# Fitting a nanobody to a PatA-like domain

The surface this nanobody covers combines a helix, neighbouring strands and their loops, with hydrophobic side chains lying among charged ones. It belongs to the target, a PatA-like N-terminal domain-containing protein from Deferribacter.

Target sequence: MVRKVEHYWKSRSYIYLLRDGEKILNATGNVISRIGDIAVRKGYITENQLRKALEIQQKAPFIRLGEILVEQGFINERQLEEIINEQIKEALQLIDNWEYCNYEEKIL

Starting nanobody: DVQLQASGGGSVQAGGSLRLSCVASQNISTNAIMGWYRQVPGSQRERVALIYGDFTLRAGSVEGRFTISRDNAKNSIYLQMNNLKPEDSAVYYCRASISRPYWGQGTQVTVSS

Computed backbone of the complex, before any changes:
């Protein structure tokens, strides 16, 4: 399996999809809902728990927010997977809605 | 350029099943976002289902009834439609996109009560 990053963009909006073969590992970008916001919206964490996790991340900015949420016991690994899948769904719908966009890929 | 040919439409009674097929003129890679859309006269096309890599997505209205799938060897995607309802009647179109969309000609699905 070969990992790659797919970069889609249109004007100032951008989305990155990380793939390992046919498996899509995550989606990031400036138009995609953040992990913390989804977690609150789904009722998995409170705003206070999100604030605590963001404070921890400020002191260790190389640790992803989702990892902090799991390490703190605010969500479990299944809930994190659901949040990541929602980000992927959002990304695919946004790219599809753009119709025309720019595209690049980089093999890792 | 990708050319898409949709087929498999027809008339069926409510509760019945149909399987739509869409064949592409070029290899459908895991990099293309493929999907099915439907349209009734006077309405906008609506997304029914997408497939991209190992990920699939369906509209809420068809959850549990429709399944999208892909066969790369045949350059094809499929839509298995079960428990069809009259409100599923529409022209169904397939679409492929990486950075621009390609649309197939539609196939009519008619569900009678």
């Amino acid at each position: 399996m070969v990992r790659k990053v797919e970069h889609y963009w249109k004007s100032r909006s951008y989305i990155y999809l990380l793939r390992d073969g046919e498996k899509i590992l995550n989606a990031t970008g400036n138009v995609i809902s953040r992990i913390g916001d989804i977690a609150v919206r789904k009722g998995y964490i409170t705003e206070n728990q999100l604030r605590k996790a963001l404070e921890i991340q400020q002191k260790a900015p190389f640790i992803r927010l989702g990892e902090i949420l799991v390490e703190q016991g605010f969500i479990n690994e299944r809930q994190l997977e659901e949040i990541i899948n929602e980000q992927i769904k959002e990304a695919l719908q946004l790219i599809d809605n753009w119709e025309y966009c720019n595209y690049e890929e980089k093999i890792l | 350029d990708v050319q898409l040919q949709a087929s498999g439409g027809g008339s069926v009674q409510a509760g019945g099943s149909l399987r739509l097929s869409c064949v592409a003129s070029q290899n459908i890679s895991t990099n293309a976002i493929m999907g099915w859309y439907r349209q009734v006269p006077g309405s906008q096309r609506e997304r029914v289902a997408l497939i991209y890599g190992d990920f699939t997505l369906r509209a809420g209205s068809v959850e549990g009834r429709f399944t999208i799938s892909r066969d790369n060897a045949k350059n094809s995607i499929y839509l298995q439609m079960n428990n069809l309802k009259p409100e599923d009647s529409a022209v169904y179109y397939c679409r492929a996109s990486i950075s621009r969309p390609y649309w197939g000609q539609g196939t009519q699905v008619t569900v009678s009560s």

Nothing here is measured experimentally; both structures and binding effects are computed predictions.

Each round mutates the template, meaning the best design so far. Mutated positions always belong to the binder, whose binding loops are CDR1, CDR2 and CDR3. Numbering is sequential along each chain, with no antibody scheme.

## Round 1: R to K at position 100

Q: R100 in CDR3 rests against target Y100. With lysine here, is predicted binding up, down or flat?

A: Flat. Lysine also rests against Y100, suggesting that either long, positive side chain serves. The template keeps arginine.

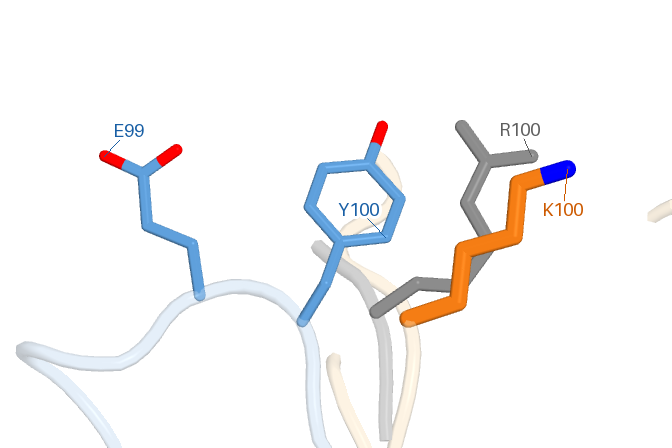
R to K at position 100, with the old side chain gray, the new one orange, and target E99 and Y100 blue. Throughout, dashed lines are the polar contacts of just the one model drawn; the discussion ignores those that don't recur across predictions.

## Round 2: D to R at position 54

Q: D54 in CDR2 pairs backbones with target E22, lies against E22 and K23, and hydrogen-bonds to the I24 backbone. Does arginine impair binding?

A: Yes, predicted binding is greatly impaired, and no reliable pose emerges. A long, positive side chain may fit poorly beside target K23.

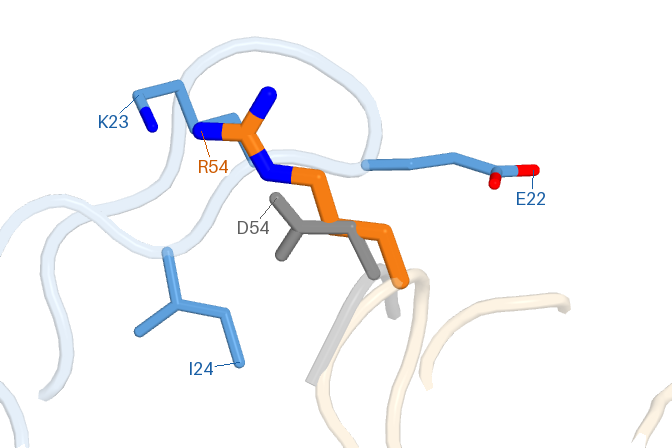
D to R at position 54, overlaid on the template's pose, with target E22, K23 and I24.

## Round 3: I to H at position 98

Q: I98 in CDR3 leans on target Y103. Is histidine likely to make the binder stickier?

A: Yes, it is predicted to be much stickier, and H98 enters the template. Histidine still meets Y103, while binder L50 gains contact with target Q93 and binder S99 loses its packing against target C101. A flat, polar ring may suit the tyrosine better, though the contacts hardly explain so large a gain.

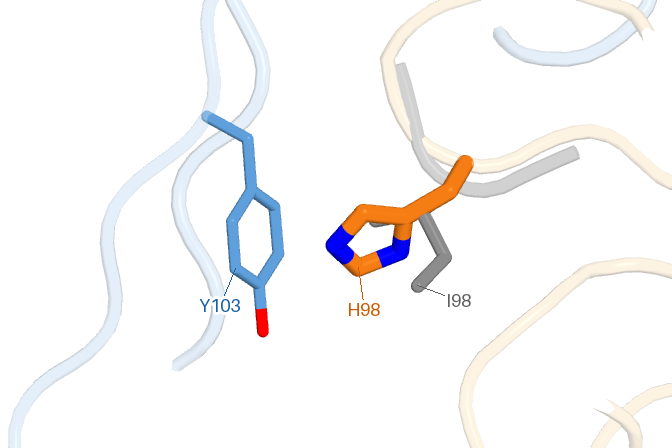
I to H at position 98, with target Y103.

## Round 4: R to S at position 95

Q: R95 in CDR3 forms a salt bridge with target D96 and hydrogen-bonds to its backbone. Does serine send predicted binding up, down or leave it flat?

A: Far down. Serine makes no lasting target contact, and the binder sits differently. The arginine's reach and charge probably help fix the pose.

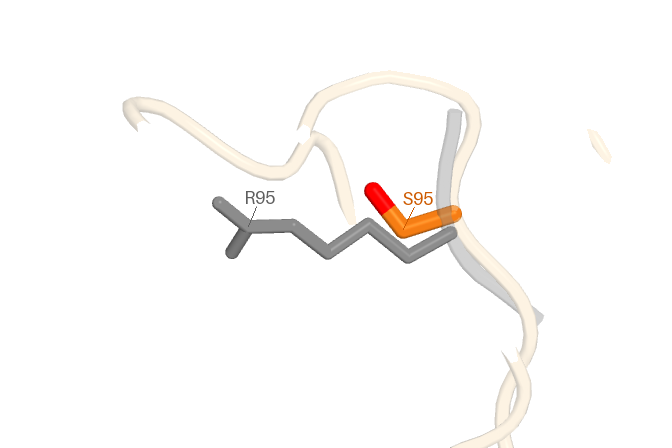
R to S at position 95, with the old binder overlaid on the new pose and no target residue near enough to draw.

## Round 5: L to I at position 50, P to T at position 101

Q: L50 in CDR2 touches target Q93 and D96, while P101 in CDR3 touches target E99 and Y100. Do isoleucine and threonine impair binding?

A: Yes, predicted binding suffers severely, with no convincing pose. Both newcomers branch close to the backbone and may distort the fit, but their effects cannot be separated.

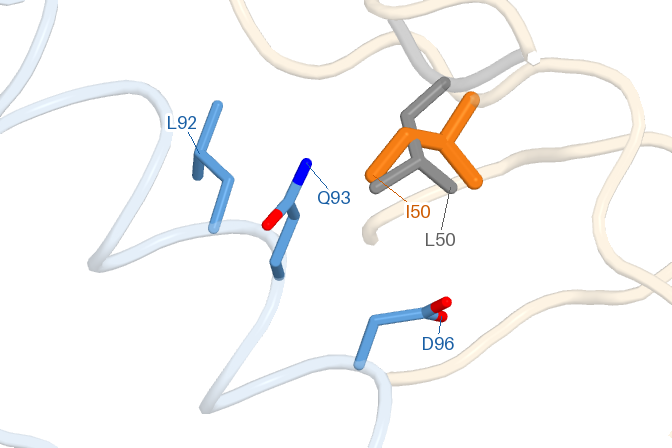
L to I at position 50, with target L92, Q93 and D96.

## Round 6: G to S at position 53

Q: G53 in CDR2 only grazes target R19 and E22. Is serine likely to make the binder stickier?

A: No, it is predicted to be less sticky. Serine hydrogen-bonds to the target's E22 backbone and touches I24. However, binder Y52 loses its packing against R19, and binder D54 loses its E22 backbone pairing and K23 contact. Adding a side chain seems to displace useful neighbours.

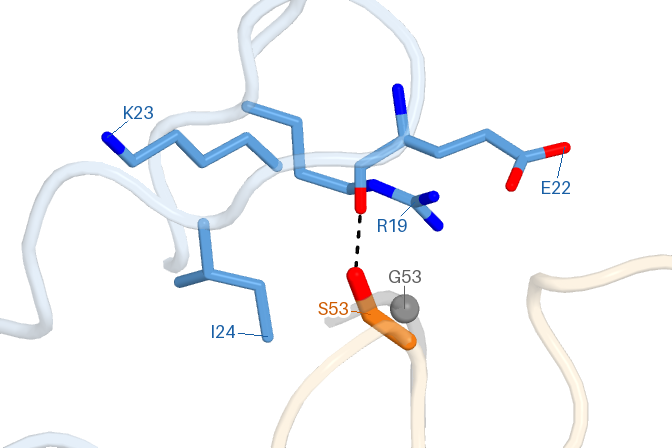
G to S at position 53, with target R19, E22, K23 and I24.

## Round 7: D to S at position 54

Q: Binder D54 holds the target stretch from E22 to I24. Up, down or flat: how does serine affect predicted binding?

A: Down. Serine bonds to the E22 backbone but gives up K23 and I24. Elsewhere, binder F55 gains target L92 and binder L50 loses target Q93. Aspartate's negative charge near K23 may be what is missed.

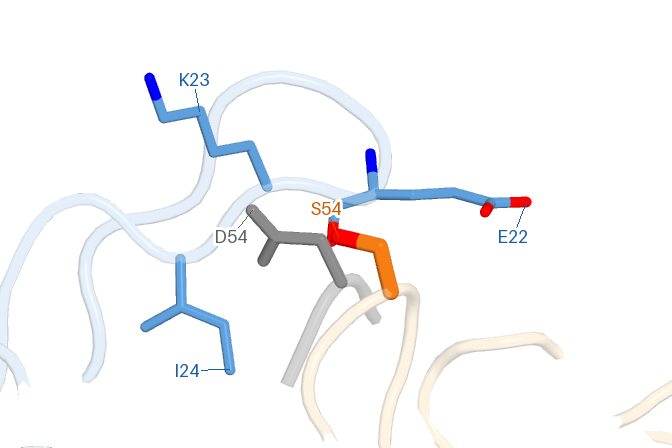
D to S at position 54, with target E22, K23 and I24.

## Round 8: N to Y at position 31, I to T at position 33

Q: In CDR1, N31 brushes target K4, and I33 sits against target L92 and I95. Do tyrosine and threonine impair binding?

A: Yes, modelled binding is badly impaired, and the pose is uncertain. Added bulk at 31, lost hydrophobic surface at 33, or both could be responsible.

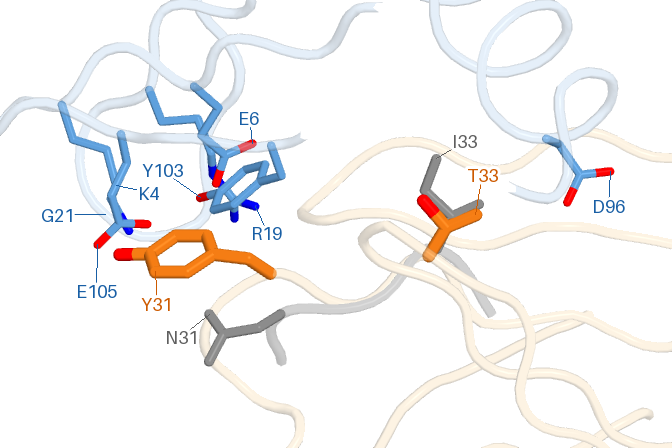
N to Y at position 31 and I to T at position 33, with target residues including K4, R19 and D96.

## Round 9: G to E at position 53, F to G at position 55

Q: In CDR2, G53 skims target R19 and E22, while F55 nestles among target I24, N85, I88 and K89. Are glutamate and glycine likely to make the binder stickier?

A: No, it is predicted to be far less sticky, without a dependable pose. Removing the ring and placing an acid near target E22 could each contribute.

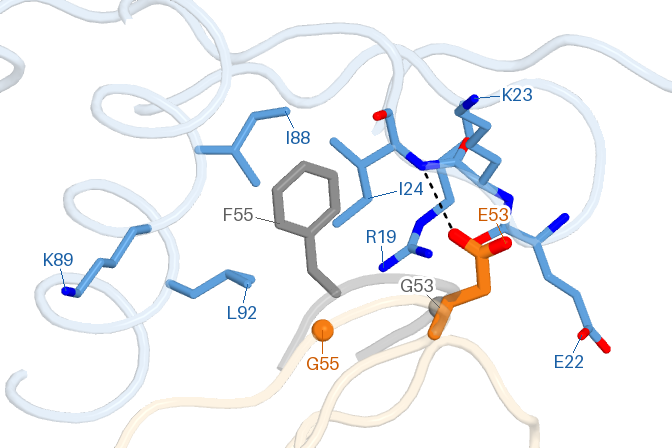
G to E at position 53 and F to G at position 55, with target residues including E22, I24, I88 and K89.

## Round 10: L to P at position 50, R to S at position 95

Q: Binder L50 contacts target Q93 and D96, and binder R95 pairs its charge with D96. With proline and serine, is predicted binding up, down or flat?

A: Sharply down, with no trustworthy pose. Serine alone is already very costly in round 4. Proline may also disturb the binder's strand, but its share is unknown.

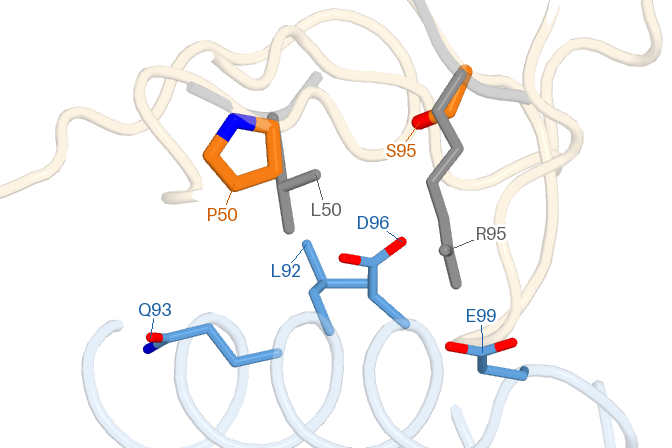
L to P at position 50 and R to S at position 95, overlaid on the template's pose, with target L92, Q93, D96 and E99.

## Round 11: L to F at position 50

Q: Binder L50 lies against Q93 and D96 on the target helix. Does phenylalanine impair binding?

A: Yes, predicted binding is impaired. The ring meets target L92 and Q93, while binder I33 and S99 gain packing against target D96 and C101, respectively. Despite these additions, the larger side chain may crowd the helix.

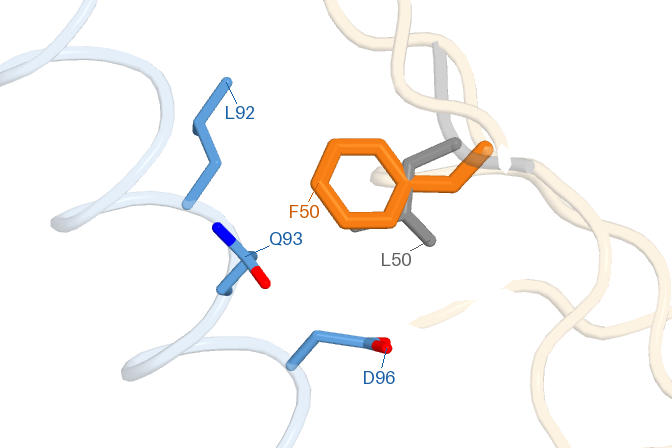
L to F at position 50, with target L92, Q93 and D96.

## Round 12: L to Q at position 50

Q: Binder L50 offers a nonpolar surface to target Q93 and D96. Is glutamine likely to make the binder stickier?

A: No, it is expected to be much less sticky. Glutamine trades that packing for a hydrogen bond to D96, which may not repay the cost of stripping water from its amide.

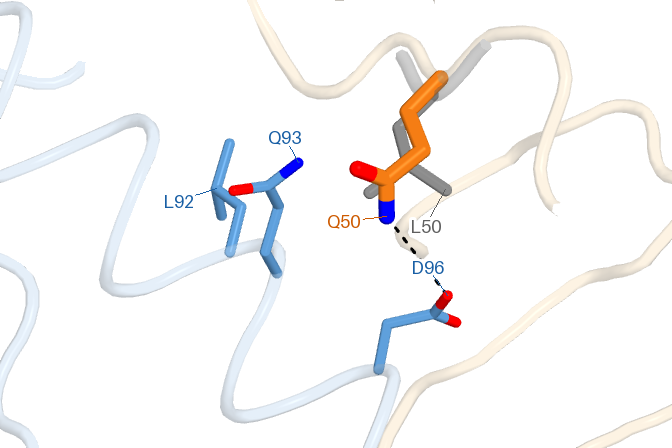
L to Q at position 50, with target L92, Q93 and D96.

## Round 13: Y to I at position 52

Q: Y52 in CDR2 hydrogen-bonds to target E6, Y8 and R19 and fits against L17, R19, I24 and L92. With isoleucine, is predicted binding up, down or flat?

A: Steeply down, and no clear pose remains. Isoleucine lacks both ring and hydroxyl, so it probably cannot satisfy this partly hydrophobic, partly polar site.

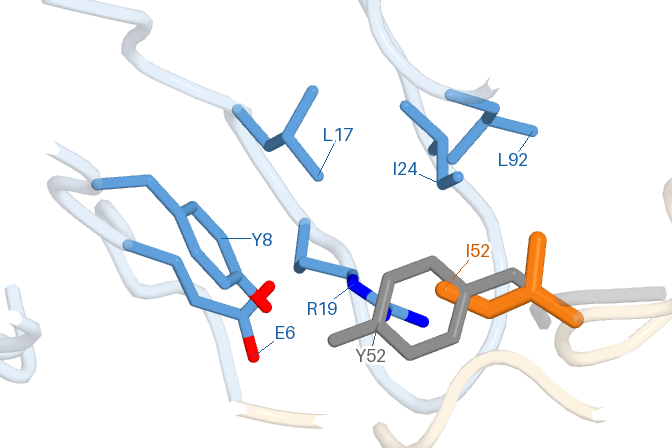
Y to I at position 52, with target E6, Y8, L17, R19, I24 and L92.

## Round 14: F to Y at position 55

Q: Binder F55 sits among target I24, N85, I88 and K89. Does tyrosine impair binding?

A: Yes, computed binding weakens. The ring exchanges I24 for target L92, and binder L50 loses target Q93. The added hydroxyl may be unwelcome here, nudging the ring aside.

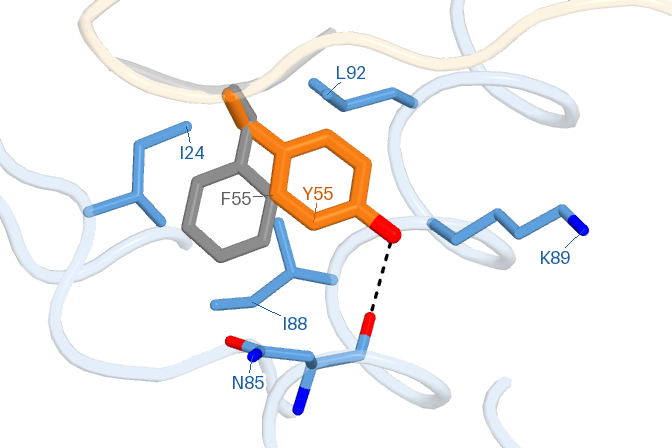
F to Y at position 55, with target I24, N85, I88, K89 and L92.

## Round 15: D to K at position 54

Q: Binder D54 touches target E22 and K23 and bonds to the E22 and I24 backbones. Is lysine likely to make the binder stickier?

A: No, it is predicted to be far less sticky. Only the backbone pairing with E22 survives. Lysine and arginine both cost more than neutral serine, consistent with repulsion from target K23.

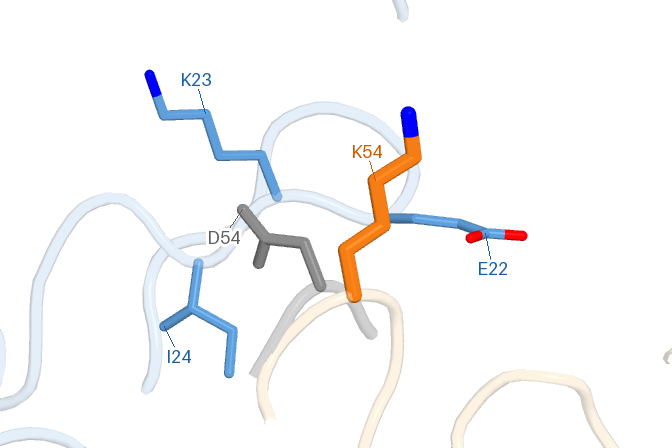
D to K at position 54, with target E22, K23 and I24.

## Round 16: P to V at position 101

Q: P101 in CDR3 rests on target E99 and Y100. Up, down or flat: what does valine do to predicted binding?

A: Far down. Valine retains only E99, and binder L50 loses target Q93. These modest changes scarcely explain the drop; proline's rigidity may help shape CDR3.

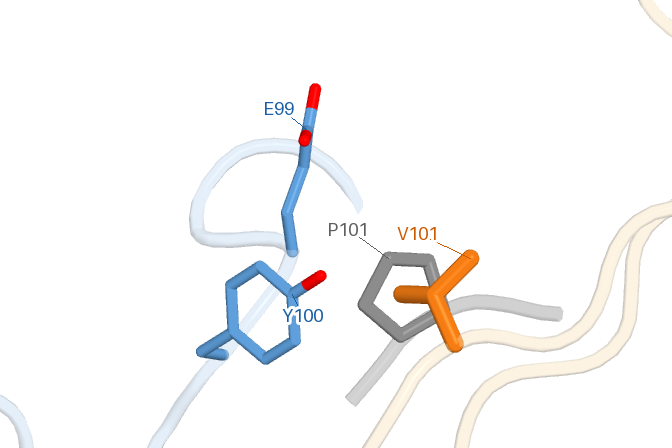
P to V at position 101, with target E99 and Y100.

## Round 17: L to A at position 50, S to K at position 97

Q: Binder L50 contacts target Q93 and D96, while S97 in CDR3 just reaches target I95, D96 and E99. Do alanine and lysine impair binding?

A: No, predicted binding improves, and both mutations join the template. Alanine has no persistent target contact, while lysine hydrogen-bonds to the backbones of target I95 and W98. Binder I33 shifts from target L92 to D96, and binder F55 and L57 pick up L92.

Lysine may cap exposed carbonyls at the helix's end, and alanine may let its neighbours settle. Neither is tested alone, so neither can take the credit.

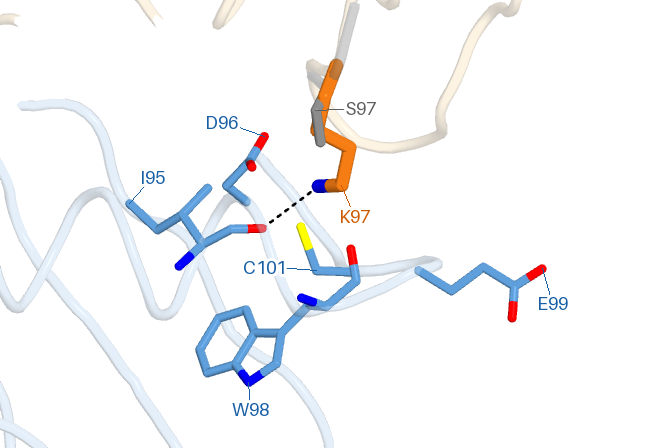
S to K at position 97, with target I95, D96, W98, E99 and C101.

## Round 18: S to R at position 99

Q: S99 in CDR3 pairs backbones with target C101. Is arginine likely to make the binder stickier?

A: Yes, it is predicted to be stickier, and the template takes R99. Arginine keeps the pairing, lies along target Y103 and hydrogen-bonds to that residue's backbone. Its longer reach apparently outweighs binder P101's lost packing against target E99 and Y100.

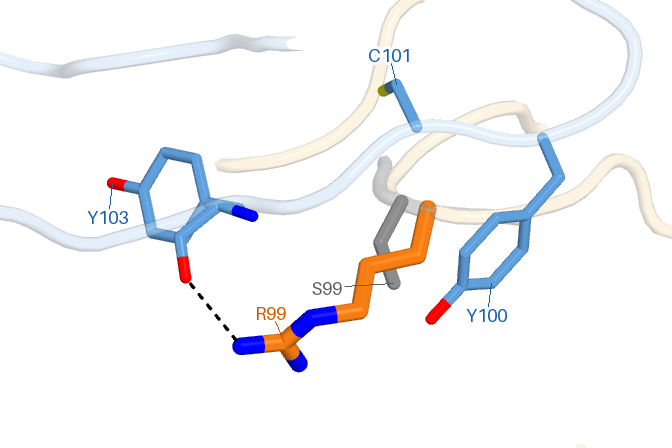
S to R at position 99, with target Y100, C101 and Y103.

## Round 19: K to S at position 97, P to R at position 101

Q: Binder K97 bonds to the backbones of target I95 and W98, while binder P101 now only brushes target E99. With serine and arginine, is predicted binding up, down or flat?

A: Down, so the template stands. Serine merely grazes target D96, while arginine bonds to the backbones of target N97 and W98 and touches E99. These contacts seem not to offset losing lysine, proline or both.

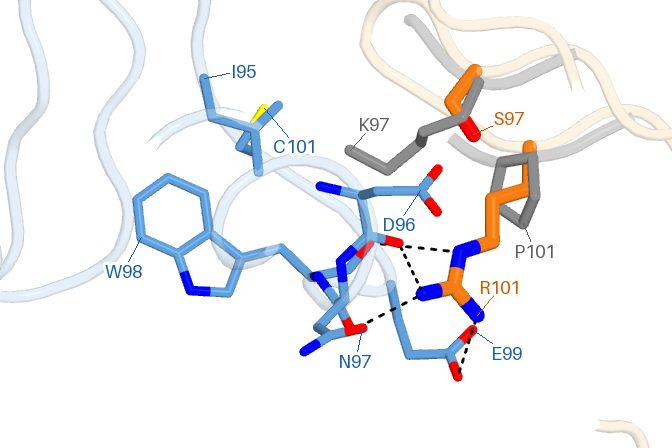
K to S at position 97 and P to R at position 101, with target residues including I95, N97, W98 and E99.

## The final design

The best design carries L to A at position 50, S to K at position 97, I to H at position 98 and S to R at position 99. Its predicted binding is far better than the starting nanobody's, and its interface is modelled with confidence.

Final sequence: DVQLQASGGGSVQAGGSLRLSCVASQNISTNAIMGWYRQVPGSQRERVAAIYGDFTLRAGSVEGRFTISRDNAKNSIYLQMNNLKPEDSAVYYCRAKHRRPYWGQGTQVTVSS

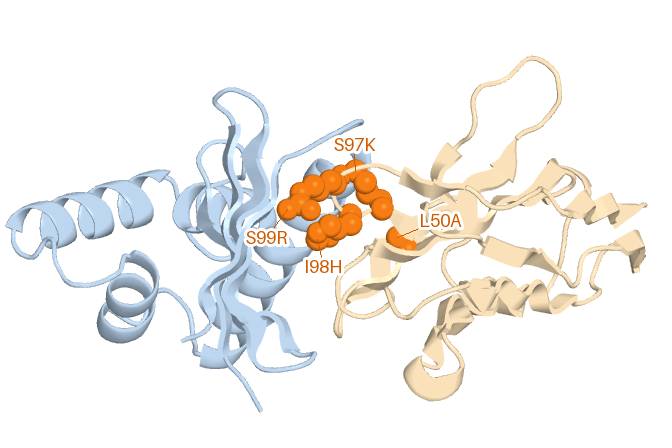
The final complex, with the target pale blue, the binder pale orange and the mutated side chains as orange spheres.

## What this target wants from a binder

In CDR2, the predictions favor tyrosine at 52 for combined packing and hydrogen bonding, glycine at 53, aspartate at 54 beside target K23, and phenylalanine at 55 against the helix. Around target D96, they favor arginine at binder position 95. The binder's framework residues Y37 and R47 also engage D96, and its R70 pairs with target E22, though these go untested.

Further along CDR3, the predictions favor histidine at 98 and arginine at 99 against target Y103. They also favor a long hydrogen-bond donor, lysine, at 97 in combination with a small alanine at 50.

They argue against positive charge at 54, phenylalanine or glutamine at 50, a hydroxyl on the ring at 55, shorter side chains at 52 or 95, and replacing proline at 101. A new hydrogen bond does not guarantee better predicted binding, especially when it displaces existing contacts.